Substitutions in a nanobody against a Fido domain-containing protein

The surface covered by the binder lies on a Fido domain-containing protein and is built mostly from helices. Its centre is greasy, with Leu10, Leu14, Met17, Phe22, Ile78, Val79, Ala82, Val83 and Met86 exposed to the binder. Charged and polar residues surround this patch: Gln13, Lys20 and Arg21 on one side, Asp87, Arg91 and Asp96 on others. The binder is a nanobody, a single antibody domain that contacts its target mainly through three loops, CDR1 to CDR3. All structures and binding effects described here were computed, and none was measured. Residues are numbered sequentially along each chain as shown, not by an antibody scheme.

Target sequence: MPFIFLTRPLIEQLHKMQIKRFGGSYGLRDEGSLESALARPINKARYGSDDIIELAAAYLFGLVKNHAFIDGNKRIAIVATAVFLMDNGHRIQTTDANLYSFVVAVAAGEIDEEGATHFLRDVCVPCSD

Starting binder sequence: QVQLVESGGGLVQAGGSLRLSCAASESISRFLLMGWFRQAPGPEREFVATIIIDDSPTYYRNSVKGRFTISRDNAKNTVYLQMNNMKPEDTAVYYCAALRLRRSPDRFVSYYWGQGTQVTVSS

The first variant carried two CDR3 substitutions, Arg102 to Asn and Val109 to Leu. With this pair, binding was predicted to improve, and both were carried forward. Arg102 had only grazed the target's Phe22, and Asn102 sat lightly near Phe22 and Arg75. Val109 had touched Val79 and Ala82 loosely, whereas Leu109 lay firmly against Ile78 and Ala82. The larger greasy side chain probably suited this greasy patch, but the two substitutions were not tested apart, so neither can be given the credit.

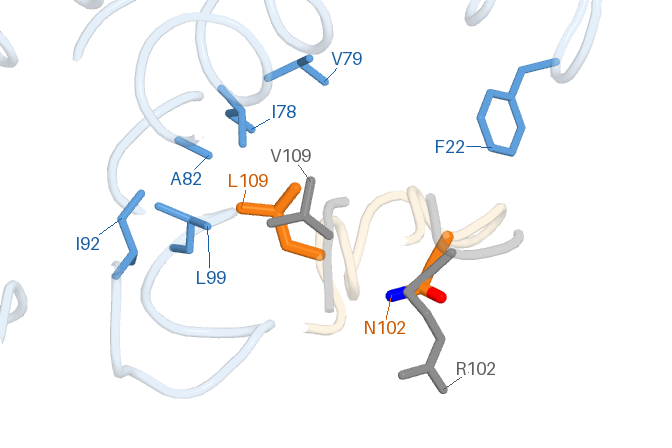
Close-up of Val109 to Leu and Arg102 to Asn, with old side chains in gray, new ones in orange and target residues, including Phe22, Ile78 and Ala82, in blue. Only one of the repeated predictions is pictured each time, with dashes for its possible hydrogen bonds; the description keeps to bonds found in a majority of the models.

The next variant changed Tyr59, in CDR2, to Trp. Predicted binding after this substitution was about the same, and Tyr59 was kept. Tyr59 had rested on the target's Leu10. Trp59 kept that contact, added Val83 and Asp87, and formed a hydrogen bond to Asp87. Both side chains are large, aromatic and able to hydrogen bond, which may be why the exchange was neutral.

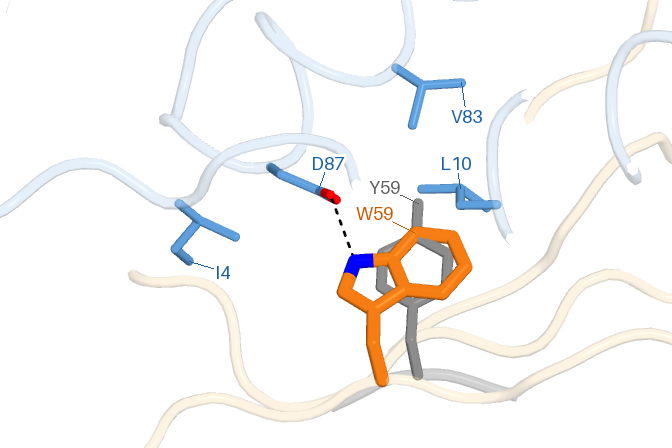
Close-up of Tyr59 to Trp, with Ile4, Leu10, Val83 and Asp87 of the target.

Ser104, in CDR3, was then replaced by Gly. As long as Gly104 was included, the binder was predicted to outbind the best design so far, and the substitution was carried forward. Ser104 had made no steady contact, and Gly104 came only loosely near the target's Asp96. Elsewhere in the loop, Leu99 now met Met86 and Leu109 met Ile92. These gains may have contributed, but the contacts at position 104 itself do not explain the result.

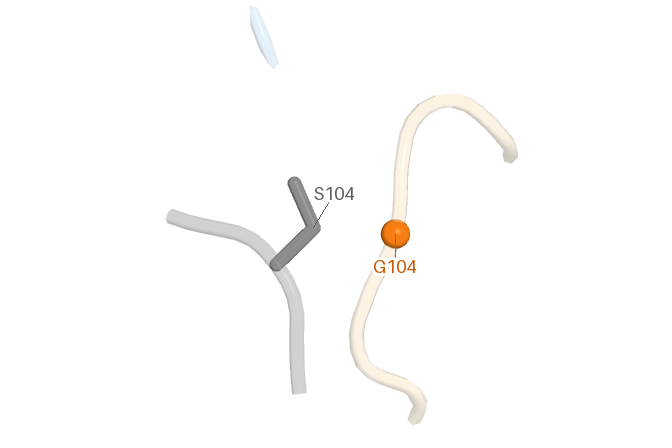
Close-up of Ser104 to Gly, where no target residue is close enough to be drawn.

In CDR2, Ile52 was changed to Leu. With this substitution, binding was predicted to improve again, and Leu52 was carried forward. Ile52 had lain against Leu10 and Met17 of the target; Leu52 reached Leu10, Gln13, Leu14 and Met17. The two side chains are equally greasy but differently shaped, and leucine's shape probably fitted this patch better. The gain came even though Asp55 lost its packing against Gln13 and Leu109 its contact with Ile92.

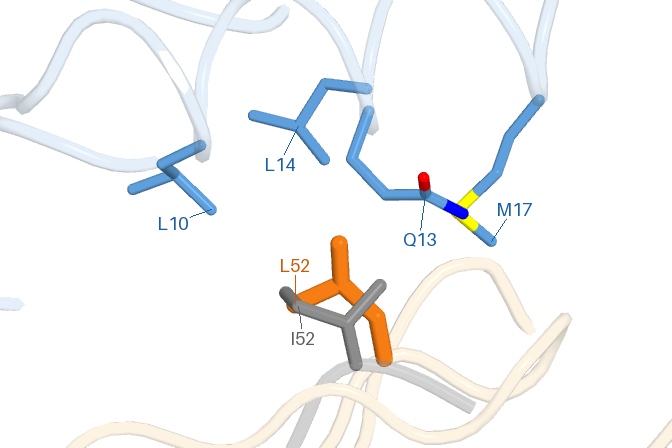
Close-up of Ile52 to Leu, with Leu10, Gln13, Leu14 and Met17 of the target.

Asp54, also in CDR2, was replaced by Tyr. Binding after this substitution was predicted to be far weaker, so Asp54 was kept. Asp54 had touched the target's Met17 and formed a salt bridge with Arg21. Tyr54 kept only the Met17 contact. An uncharged side chain cannot replace an acid's attraction to a positive arginine, which is the likeliest reason for the loss. Tyr59 also lost its contacts with Asp87.

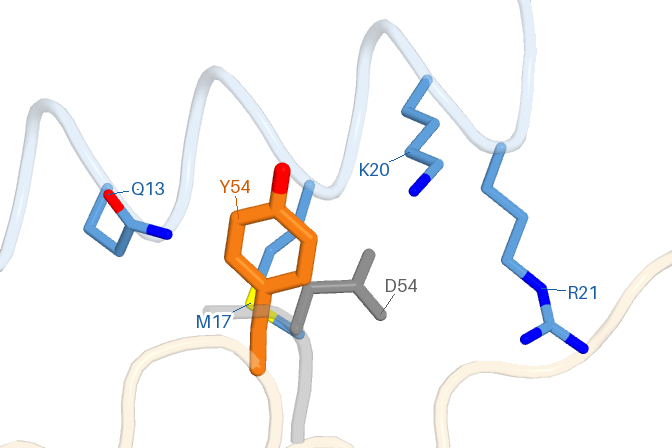
Close-up of Asp54 to Tyr, with Gln13, Met17, Lys20 and Arg21 of the target.

The neighbouring residue, Ile53, was changed to Tyr. As long as Tyr53 was included, the binder was predicted to underperform the best design so far, and Ile53 was kept. Ile53 had touched Met17 and Arg21 of the target lightly, and Tyr53 only brushed Met17. Nearby, Asp55 lost its hydrogen bond to Gln13. The bulkier tyrosine may have disturbed this part of CDR2 without earning a firm contact of its own.

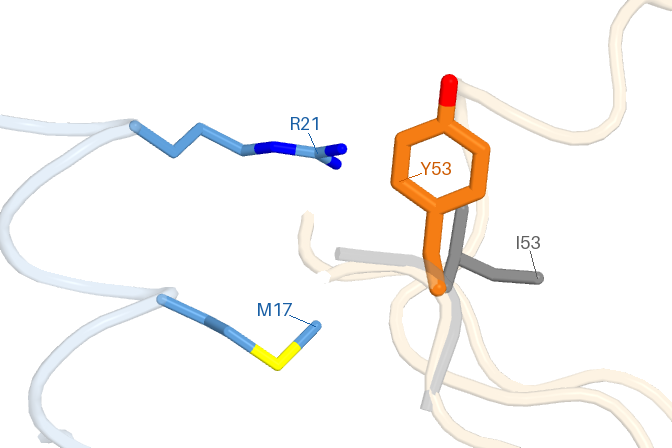
Close-up of Ile53 to Tyr, with Met17 and Arg21 of the target.

Ile53 to Tyr was tried again, this time together with Pro105 to Gly in CDR3. With both substitutions, binding was predicted to weaken greatly, and neither was kept. Tyr53 now rested on the target's Met17, but Gly105 lost the contact Pro105 had made with Tyr100. The larger drop than with Tyr53 alone suggests that losing the proline's side chain did harm, at least alongside Tyr53.

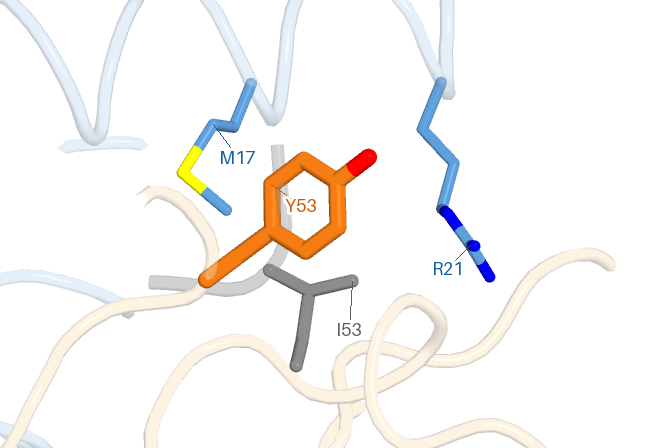
Close-up of Ile53 to Tyr in the variant that also carried Pro105 to Gly, with Met17 and Arg21 of the target.

Tyr111, near the end of CDR3, was replaced by Ala. Binding after this substitution was predicted to be far weaker, and Tyr111 stayed. Its side chain had covered Met86 and Arg91 of the target and formed a hydrogen bond to the backbone of Ile92. Ala111 made no steady contact at all. Alanine is too small and too nonpolar to replace either role, which probably accounts for much of the loss.

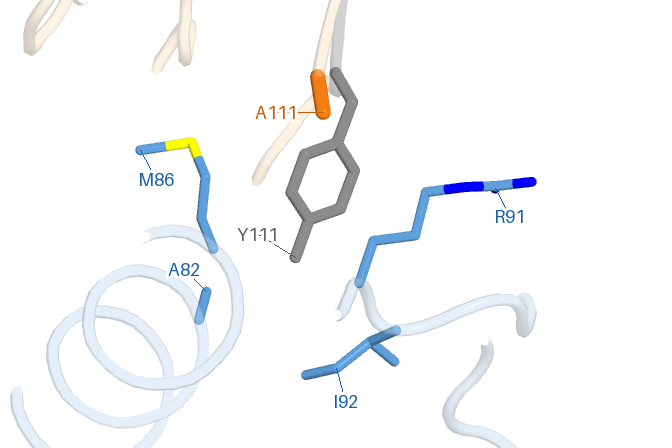
Close-up of Tyr111 to Ala, with Ala82, Met86, Arg91 and Ile92 of the target.

In CDR2, Ser56 was changed to Gly. As long as Gly56 was included, the binder was predicted to track the best design so far closely, and Ser56 was kept. Neither residue made a steady contact with the target, which fits the small effect. Arg107, in CDR3, lost its contact with Asp96, apparently at little cost.

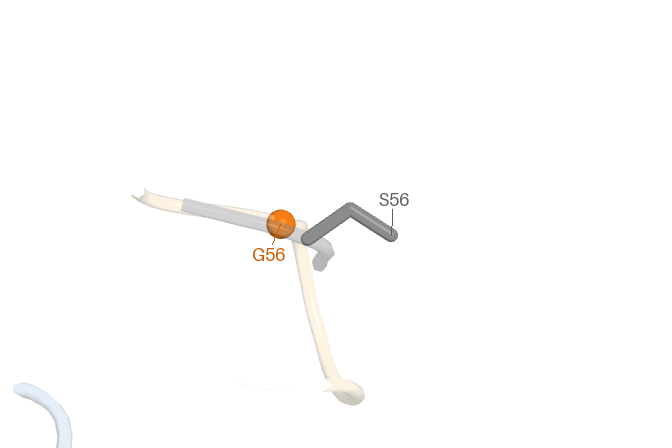
Close-up of Ser56 to Gly, where no target residue is close enough to be drawn.

Phe108, in CDR3, was replaced by Ile. With this substitution, binding was predicted to hold steady, and Phe108 was kept. Phe108 had lain against Ile78 and Tyr100 of the target. Ile108 held both contacts and added Asp96, to which its backbone also hydrogen bonded. A greasy side chain seems to be enough here, without any need for an aromatic ring.

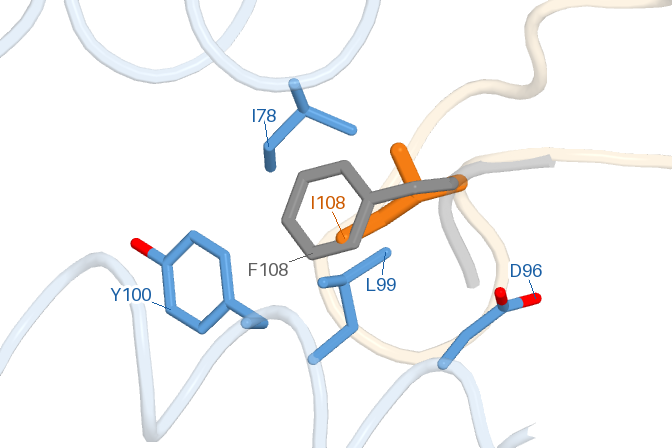
Close-up of Phe108 to Ile, with Ile78, Asp96, Leu99 and Tyr100 of the target.

Leu101, in the same loop, was changed to Trp. Binding after this substitution was predicted to be weaker, and Leu101 was kept. Leu101 had sat against Phe22 and Val79 of the target. Trp101 kept Phe22 but exchanged Val79 for Met17, Gln18 and Arg21. Its size probably moved it off the greasy spot that leucine had filled, and Arg103 lost its own contact with Phe22.

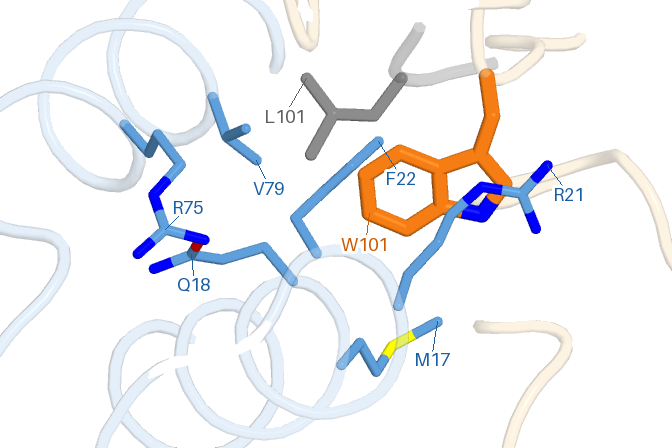
Close-up of Leu101 to Trp, with Met17, Gln18, Arg21, Phe22, Arg75 and Val79 of the target.

Tyr111 was next changed to Ile. As long as Ile111 was included, the binder was predicted to underperform the best design so far, and Tyr111 was kept. Ile111 still touched the target's Met86 but lost Arg91 and the hydrogen bond to the Ile92 backbone. Isoleucine has no polar group with which to make that bond, a likely part of the loss.

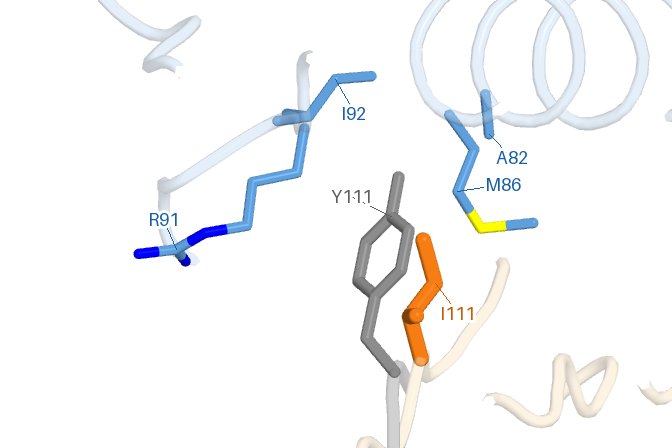
Close-up of Tyr111 to Ile, with Ala82, Met86, Arg91 and Ile92 of the target.

The same tyrosine was then replaced by Phe, which differs only in lacking the hydroxyl group. With this substitution, binding was predicted to weaken greatly, and Tyr111 was kept. Phe111 rested on Ala82 and Met86 of the target but lost Arg91 and the hydrogen bond to Ile92. The missing hydroxyl probably mattered, since an aromatic ring alone did not rescue binding. The contacts do not explain why Phe fared worse than Ile.

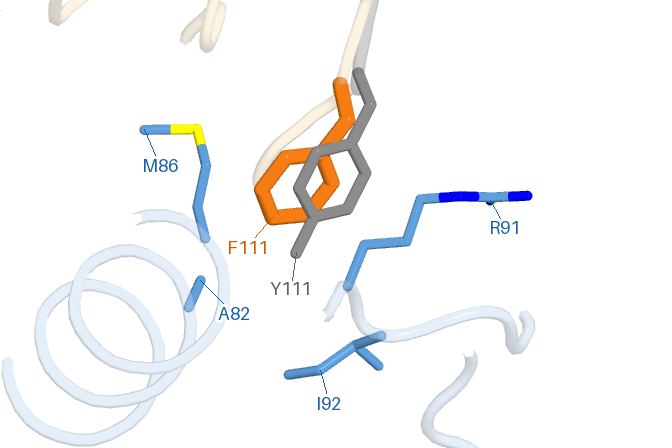
Close-up of Tyr111 to Phe, with Ala82, Met86, Arg91 and Ile92 of the target.

Another variant combined Asp54 to Ile in CDR2 with Pro105 to Arg in CDR3. Binding after this pair of substitutions was predicted to be far weaker, and neither was kept. Ile54 touched Gln13 and Met17 of the target but lost the salt bridge with Arg21. Arg105 gave up Tyr100 and only skimmed Asp96. The lost salt bridge is a likely cause, as it was with Tyr54, but the share due to Arg105 cannot be separated.

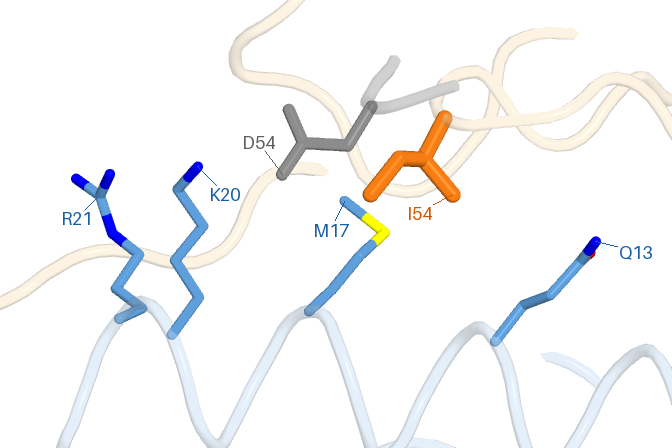
Close-up of Asp54 to Ile in the variant that also carried Pro105 to Arg, with Gln13, Met17, Lys20 and Arg21 of the target.

Leu32, in CDR1, was changed to Trp. As long as Trp32 was included, the binder was predicted to fall far behind the best design so far, and Leu32 was kept. Leu32 had lain against Leu14 and Met17 of the target. Trp32 kept both and added Gln18, Arg21, Phe22 and Val79. The listed contacts do not explain the loss. Arg107 did lose Asp96, but the same loss had come with little change in the Ser56 to Gly variant.

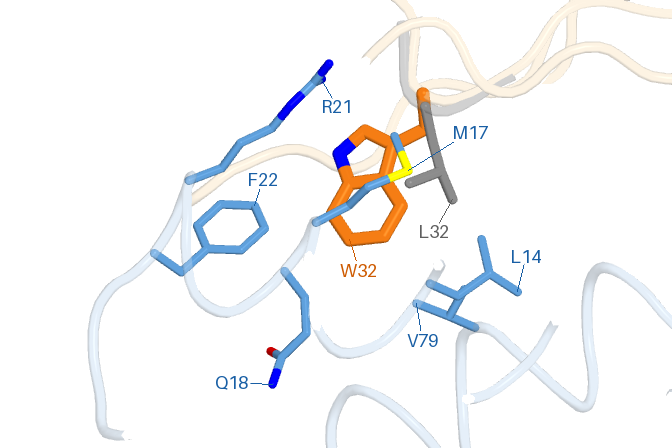
Close-up of Leu32 to Trp, with Leu14, Met17, Gln18, Arg21, Phe22 and Val79 of the target.

The overall best design was therefore the starting binder with Arg102 to Asn, Val109 to Leu, Ser104 to Gly and Ile52 to Leu. It was predicted to bind far better than the start.

Final binder sequence: QVQLVESGGGLVQAGGSLRLSCAASESISRFLLMGWFRQAPGPEREFVATILIDDSPTYYRNSVKGRFTISRDNAKNTVYLQMNNMKPEDTAVYYCAALRLNRGPDRFLSYYWGQGTQVTVSS

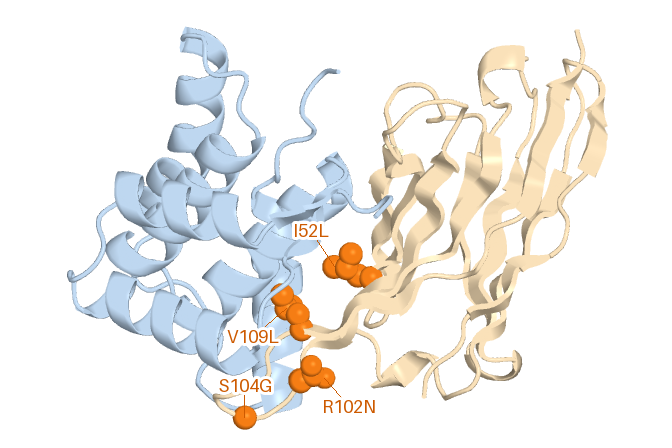
The whole final complex, with the target in pale blue, the binder in pale orange and the side chains that differ from the start as orange spheres.

Taken together, the predictions favor a binder that fills the target's greasy patch with side chains of moderate size and places a few polar groups precisely around it. Position 52 favored leucine over isoleucine against Leu10, Gln13, Leu14 and Met17. Leucine was also the better choice at 32 and 101, where tryptophan was predicted to cost binding despite touching more of the target. Position 54 appears to need an acid facing Arg21: both uncharged replacements fell far behind, though one was tested only alongside a change at 105. Position 111 favored tyrosine, which combines contact with Met86 and Arg91 with a hydrogen bond to the Ile92 backbone; Ala, Ile and Phe all lost that bond and were all predicted to bind less well. Isoleucine was preferred to tyrosine at 53. Proline at 105 looks worth keeping beside Tyr100, though it was changed only in combination. Leucine at 109 and asparagine at 102 came as a pair, so their separate worth is unknown, and glycine at 104 was favored for reasons the contacts leave unclear. Positions 56, 59 and 108 tolerated the single changes tried. The predictions advise against giving up the charge at 54 or the hydroxyl at 111, and against assuming that a larger side chain with more contacts will bind better.